# Designing a minibinder against TraF

The starting design is a 68-residue minibinder aimed at TraF, a conjugative transfer signal peptidase from Photobacterium damselae.

Target sequence: MKKKLMIGLPIALFFLMIEFHQGYRINLSISYPPGIYKITSQGQYNKGDLVLFCPPNIPSVHEAMSRGYLGFSFECESGIMPTVKKIFGLSGDKISLDTFVYINNQLVPYTTILSQDSKQRSLPKLNDFTVPRHSVFLLSDHLPTVSFDSRYYGAVSLERVISHIEPIYTW

Starting binder: SEEELFEIIYKIFKPYFESLVVFENVENPPPDAKDPEIKKKFEKSKKILEELQKIFREILRKEFKSLL

Predicted complex (target, then binder):
Amino acid sequence: MKKKLMIGLPIALFFLMIEFHQGYRINLSISYPPGIYKITSQGQYNKGDLVLFCPPNIPSVHEAMSRGYLGFSFECESGIMPTVKKIFGLSGDKISLDTFVYINNQLVPYTTILSQDSKQRSLPKLNDFTVPRHSVFLLSDHLPTVSFDSRYYGAVSLERVISHIEPIYTW
Amino acid sequence: SEEELFEIIYKIFKPYFESLVVFENVENPPPDAKDPEIKKKFEKSKKILEELQKIFREILRKEFKSLL
């Protein structure tokens, strides 16, 4: 029994590592539909692409972790759990953040910028900016009201983008 | 203590198990997330995560006890 358990546990961990290496992920966040997702490709990121990325290693993201918005994972530096968002802005795009999100003077629908969370704690307020070189502006177009994204921590360097990702099966 | 040592070991291995999980853990979401339907979705995901963590914790505890 003890020998079978010791052998069974390493084999199970080995198969979990294989699934992770093949790019499968379980998404339990609701800013996109929960389900099984798979990493597809890297490089050549465009508007509309769904990406897995590491949120920036900055104080507002660490505050979000302490509030429970973001979990812990070894996949990103500083233990910040990776998230799934869609690319809405590319390098050179002009971002306006005033009640709503405007990209190159076009309103992004349903992107109200909140001043407080559900416990009335302040959310970060950003000034307008131009997306830096080698960076993207990331939002949710599924459930933006529950998304912690570039409205609050700004553009994300492409070095922090892990890959394109796609849903395989959602619930 | 034995339990304190287990808790240290659990904290070490937990992130390796959870490396398969992408979770935006929004326990305190923005005000619009107070919608009952959105709250149901949060609670469902939170419950699934808790069950996965519980299963992993029990597997690890059995292995830990077998080493004592």
């Amino acid at each position: 029994m003890k020998k079978k358990l010791m052998i069974g546990l390493p084999i199970a961990l080995f198969f979990l590592m294989i699934e992770f290496h093949q790019g499968y992920r379980i998404n339990l966040s609701i800013s996109y539909p929960p389900g099984i997702y798979k990493i597809t490709s890297q490089g050549q990121y465009n508007k509309g692409d769904l990406v897995l990325f590491c949120p920036p290693n900055i104080p507002s993201v660490h505050e979000a972790m302490s509030r429970g918005y973001l979990g812990f994972s070894f996949e990103c530096e500083s233990g910040i759990m990776p998230t799934v968002k869609k690319i809405f802005g590319l390098s050179g795009d002009k971002i306006s953040l005033d009640t709503f999100v405007y990209i190159n003077n076009q309103l992004v629908p349903y992107t109200t910028i909140l001043s407080q969370d559900s416990k009335q704690r302040s959310l970060p307020k950003l000034n307008d900016f131009t997306v830096p070189r080698h960076s993207v502006f990331l939002l949710s177009d599924h459930l933006p009201t529950v998304s912690f994204d570039s409205r609050y921590y700004g553009a994300v360097s492409l070095e922090r983008v892990i890959s394109h990702i796609e849903p395989i099966y959602t619930w | 203590s034995e339990e304190e040592l287990f808790e240290i070991i659990y904290k070490i291995f937990k992130p390796y198990f959870e490396s398969l999980v992408v979770f935006e853990n929004v326990e305190n979401p923005p005000p619009d997330a107070k919608d009952p339907e959105i709250k149901k979705k949060f609670e469902k995901s939170k419950k699934i995560l808790e069950e996965l963590q519980k299963i992993f914790r029990e597997i690890l505890r059995k292995e830990f006890k077998s080493l004592l």

A long loop joins the binder's two helices. It pairs backbone to backbone with target I26 and L28, then reaches past target Y69 toward S118 and V146. The first helix touches target F74, while the second lies across target L28 and I30.

All structures and outcomes here come from computation, and no affinity has been measured. Each candidate is compared with the parent, the best design so far.

## 1. F23P

Binder F23 rests against target L28 in the loop. What does F23P do?

Computed binding goes down, so the parent stays. Proline touches target M81 instead of L28. Losing the aromatic cover over L28 may be costly, and proline also restricts the backbone beside the paired segment.

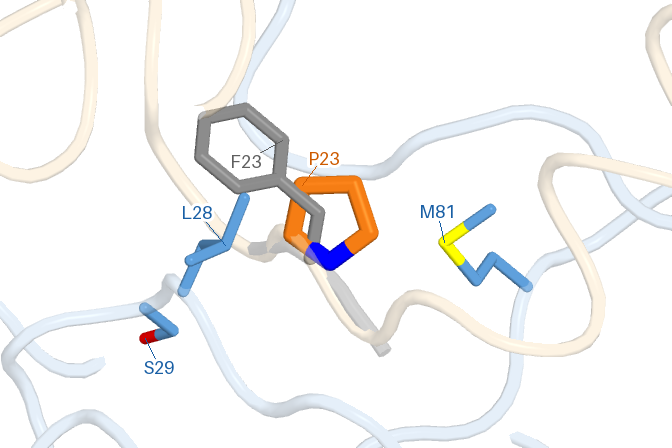
F23P near target L28, S29 and M81, with the old side chain gray, the new one orange and target residues blue. In every panel, a dashed line is a polar contact in that particular model; a bond that most other predictions lack is treated as absent in the text.

## 2. P30A/K34T

In the binder's loop, P30 packs against target L114, T145 and V146, while K34 grazes target S118. How does P30A/K34T fare?

Predicted affinity is about the same, and neither mutation is kept. Alanine only brushes the target, and threonine makes no steady contact. The original packing appears dispensable, although opposing effects could cancel.

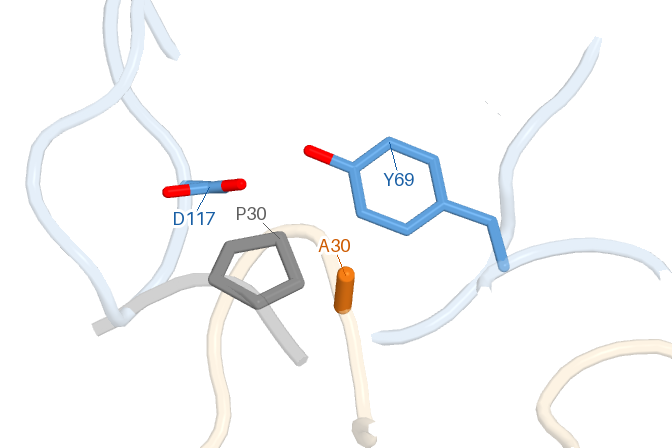
P30A near target Y69 and D117, with the old binder overlaid on the new pose.

## 3. K44R

Binder K44, on the second helix, hardly reaches target W171. Does K44R change anything?

Computed binding holds level, and the parent remains. Arginine lies against W171 and hydrogen-bonds to its backbone. A bond at this edge may do little more than replace one with water.

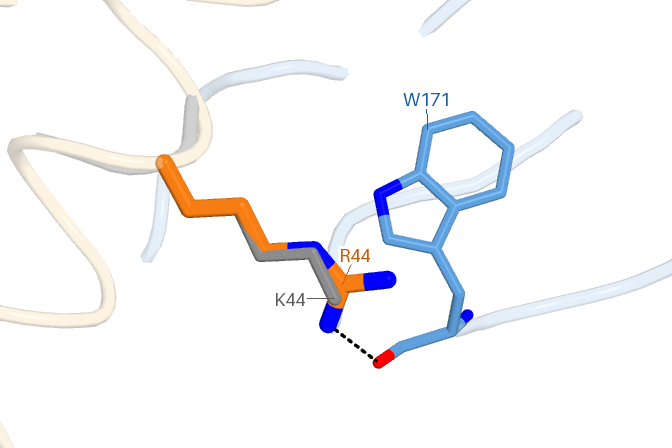
K44R beside target W171.

## 4. L20I

Binder L20 contacts target F20 and forms a backbone hydrogen bond with target I26. What follows from L20I?

There is no real change in predicted affinity, so leucine stays. Isoleucine preserves both interactions, as suits a hydrophobic residue of equal size, though binder E24 loses contact with target S29.

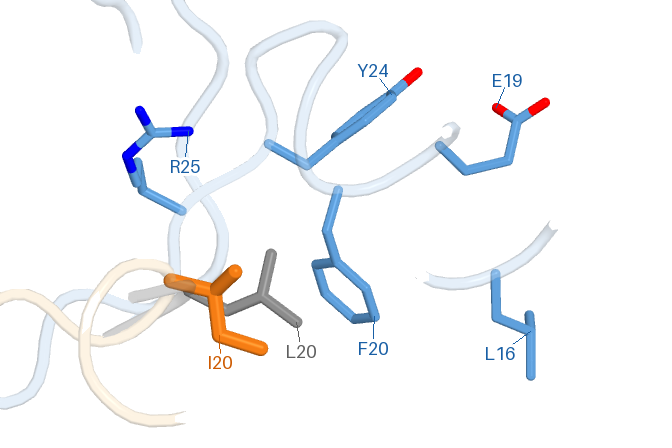
L20I among target L16, E19, F20, Y24 and R25.

## 5. V22L

Binder V22 packs against target R25, L52 and T83 while its backbone pairs with target I26 and L28. What is the effect of V22L?

The mutation is predicted to strengthen binding, and this candidate becomes the parent. Leucine keeps the R25 and L52 contacts, gives up T83, and extends the backbone hydrogen bonding to target S29. Its longer side chain may seat the loop more favorably along the target strand.

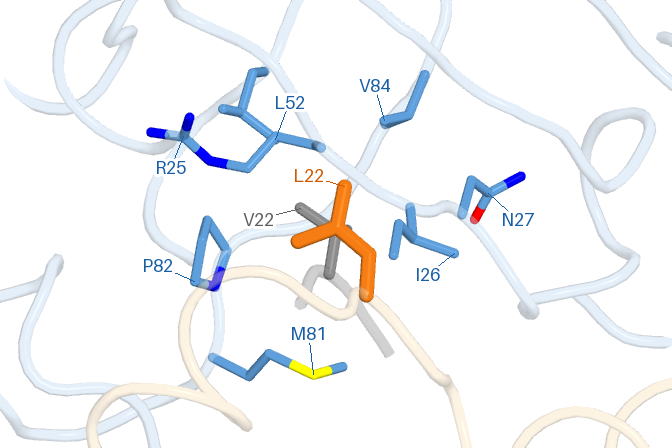
V22L with target R25, I26, N27, L52, M81, P82 and V84.

## 6. L22N/P30D

Binder L22 now sits against target R25 and L52, and binder P30 skims the region around target L114 and V146. How does L22N/P30D compare?

Predicted affinity is lower, and both mutations are dropped. Asparagine retains the backbone pairing and hydrogen-bonds to target N27, but loses leucine's packing. Aspartate touches target L114, while binder N28 lets go of target K119. Either lost hydrophobic contact or a charge beside a nonpolar residue could be responsible.

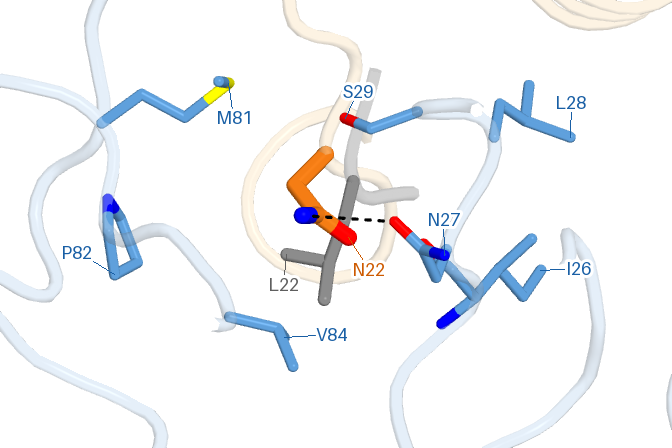
L22N near target I26, N27, L28, S29, M81, P82 and V84.

## 7. I38Y

Binder I38, on the second helix, leans on target V146. What happens with I38Y?

Computed binding goes down, leaving isoleucine in place. Tyrosine touches target I30 as well as V146, so the contacts do not explain the decline. The bulky ring may be awkward to accommodate.

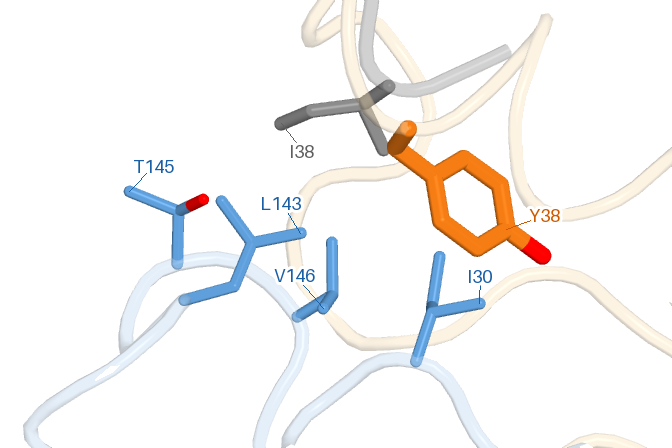
I38Y near target I30, L143, T145 and V146.

## 8. Y16F

In the current parent, binder Y16 on the first helix touches target L13. Does Y16F matter?

Predicted affinity stays much the same, and the parent is retained. Phenylalanine keeps L13 and adds target M17. The tyrosine hydroxyl seems to contribute little here.

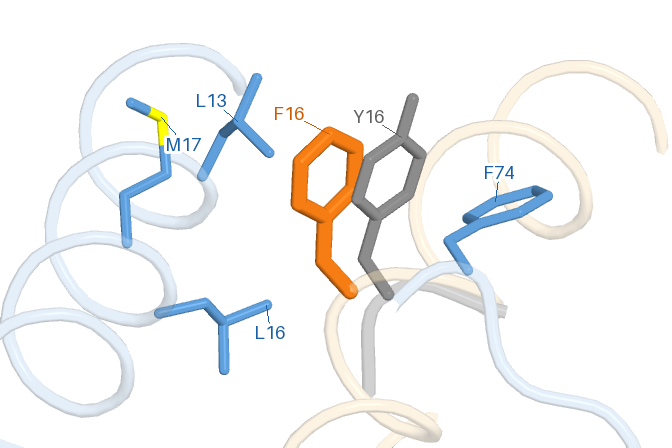
Y16F with target L13, L16, M17 and F74.

## 9. P29F

Binder P29 engages target S118 through backbone hydrogen bonds. What does P29F bring?

Computed binding goes up, giving a new parent. Phenylalanine preserves backbone bonding to S118 and nestles among target Y69, L123, V146, S147, F148 and Y152. The ring probably fills a largely aromatic, hydrophobic pocket that proline left empty.

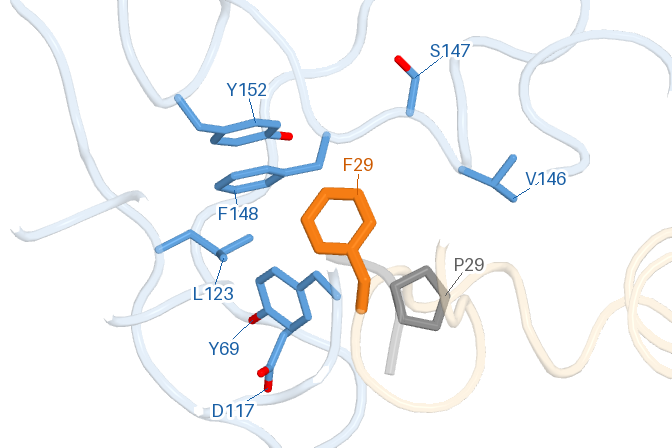
P29F amid target Y69, D117, L123, V146, S147, F148 and Y152.

## 10. L20M

Binder L20 still meets target F20 with its side chain and target I26 with its backbone. How does L20M perform?

The candidate matches the parent in computed binding and is set aside. Methionine maintains both interactions and also reaches target L16. As with isoleucine, the site seems tolerant of a similarly sized hydrophobic residue.

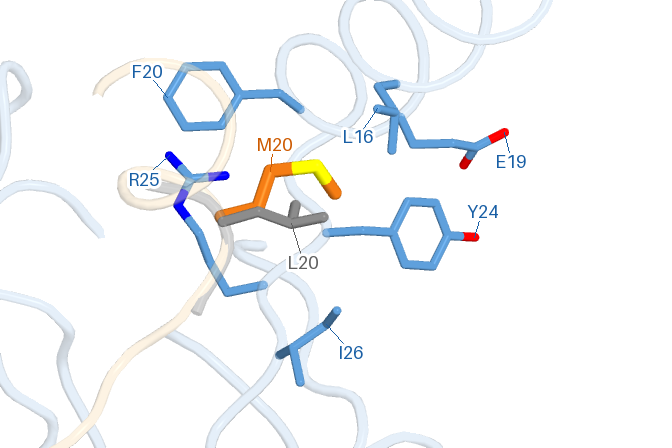
L20M near target L16, E19, F20, Y24, R25 and I26.

## 11. Y16F/P30S

Binder Y16 now contacts target L13 and F74, and binder P30 contacts target V146. What comes of Y16F/P30S?

Predicted affinity is higher, and both mutations carry forward. Phenylalanine keeps only F74. Serine stays against V146 and hydrogen-bonds to the backbone of target T145, while binder N28 trades its bond to target R67 for bonds to G68 and R121.

Y16F alone made no difference earlier, which points toward serine and the adjusted loop. That comparison used a different parent, however, so the attribution is tentative.

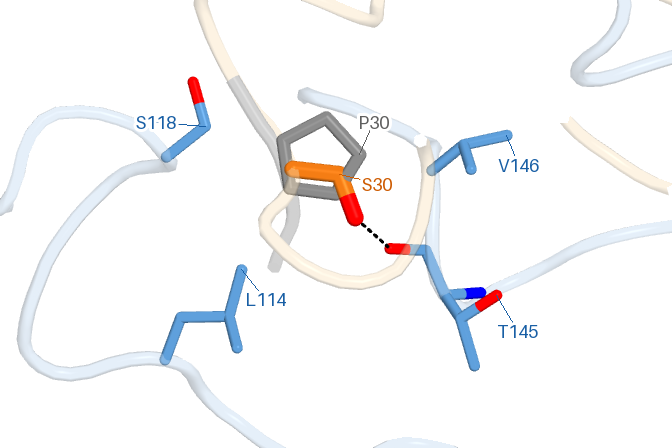
P30S near target L114, S118, T145 and V146.

## 12. K44L/L52Y

On the binder's second helix, K44 grazes target W171, and L52 grazes target I26 and L28. What is the result of K44L/L52Y?

Together they are predicted to strengthen binding, and the candidate takes over as parent. Neither new residue makes much contact: leucine brushes W171, and tyrosine brushes target L16 and I26. Elsewhere, binder F17 gains packing against target L9 and L13, and binder F56 against target L16. The helices may have settled differently, but neither mutation can be credited alone.

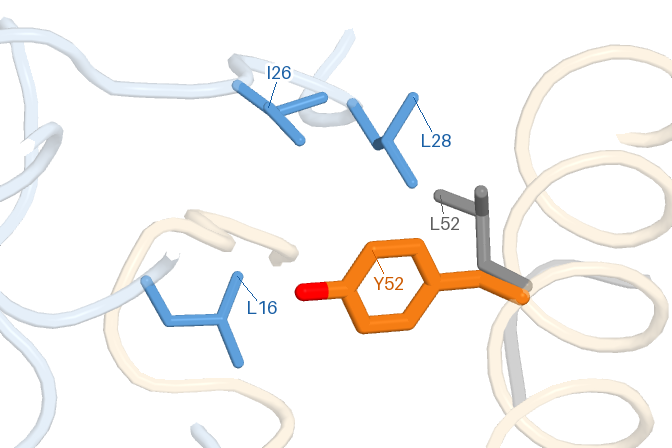
L52Y near target L16, I26 and L28.

## 13. F56Q

Binder F56, farther along the second helix, lies on target L16. Where does F56Q lead?

Computed binding is essentially unchanged, and phenylalanine stays. Glutamine has no lasting target contact, and binder L20 also loses touch with L16. Packing on L16 therefore seems an incomplete explanation for the previous gain.

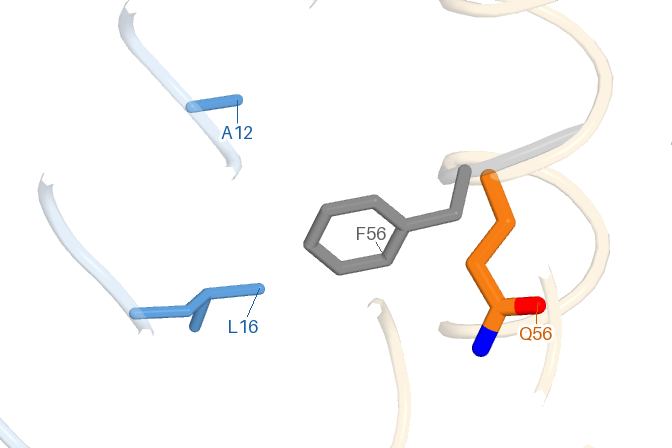
F56Q beside target A12 and L16.

## 14. E24Y

Binder E24 forms a salt bridge with target K85, hydrogen-bonds to target S29 and S31, and packs against target S29 and T83. What does E24Y do?

Predicted affinity is comparable, so the parent stands. Tyrosine gives up those polar bonds and rests against target S29 and Y69, while binder D32 gains a hydrogen bond to target T145. The new interactions may offset the losses, or the salt bridge may be worth little in water.

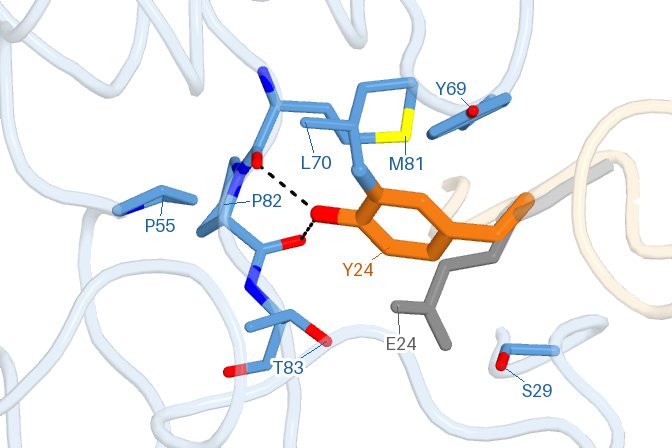
E24Y with target S29, P55, Y69, L70, M81, P82 and T83.

## 15. F16R

Binder F16 sits against target F74. How does F16R turn out?

Computed binding neither rises nor falls appreciably, and the mutation is not adopted. Arginine also packs on F74, plausibly because its long chain and flat charged group can lie along a ring.

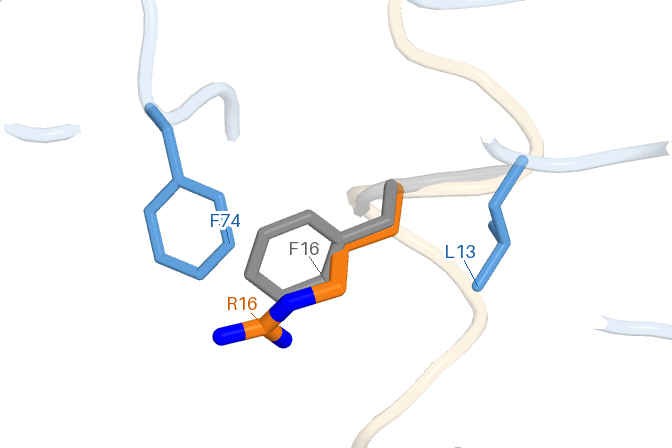
F16R near target L13 and F74.

## 16. L20F/L22T

Binder L20 packs against target L16, E19, F20 and I26, and binder L22 against target R25, L52 and P82. What is the effect of L20F/L22T?

The pair is predicted to weaken binding and is discarded. Both positions keep their backbone pairing, but phenylalanine loses side-chain contact with I26, and threonine exchanges its packing for a hydrogen bond to target N27. Binder F13 and F17 also leave target L9.

The exchange echoes L22N, suggesting that position 22 needs hydrophobic bulk, although both polar replacements came with a second mutation.

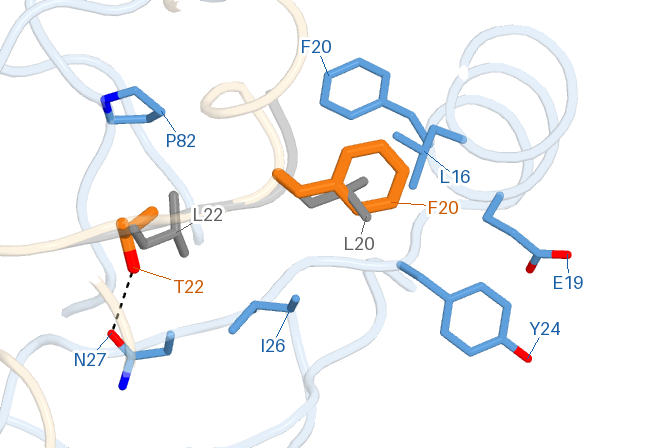
L20F/L22T near target L16, E19, F20, Y24, I26, N27 and P82.

## The resulting design

The best design is candidate 12, carrying Y16F/V22L/P29F/P30S/K44L/L52Y. Its predicted affinity is far higher than that of the starting design, and its interface is modelled with confidence.

Final binder: SEEELFEIIYKIFKPFFESLVLFENVENFSPDAKDPEIKKKFELSKKILEEYQKIFREILRKEFKSLL

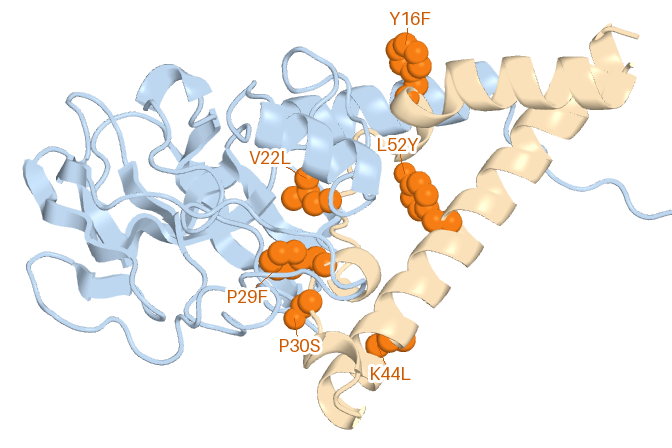
The final complex, with the target pale blue, the binder pale orange and side chains that differ from the start shown as orange spheres.

## What TraF wants from a binder

The predictions favor a loop whose backbone, at binder positions 20 and 22, pairs with target I26, L28 and S29. The clearest side-chain preferences are leucine at binder 22, against target R25 and L52, and phenylalanine at binder 29, in the pocket lined by target Y69, L123, F148 and Y152.

Around these anchors, the models favor keeping binder F23 over target L28, binder I38 against target V146, and a medium-sized hydrophobic residue at binder 20. Serine at binder 30 suits the backbone of target T145, and binder L44 and Y52 are supported as a pair. Binder positions 16, 24 and 56 tolerate quite different chemistry.

The predictions argue against proline at binder 23, tyrosine at 38 and, less certainly, short polar residues at 22. An added contact or hydrogen bond does not by itself raise computed binding on this target.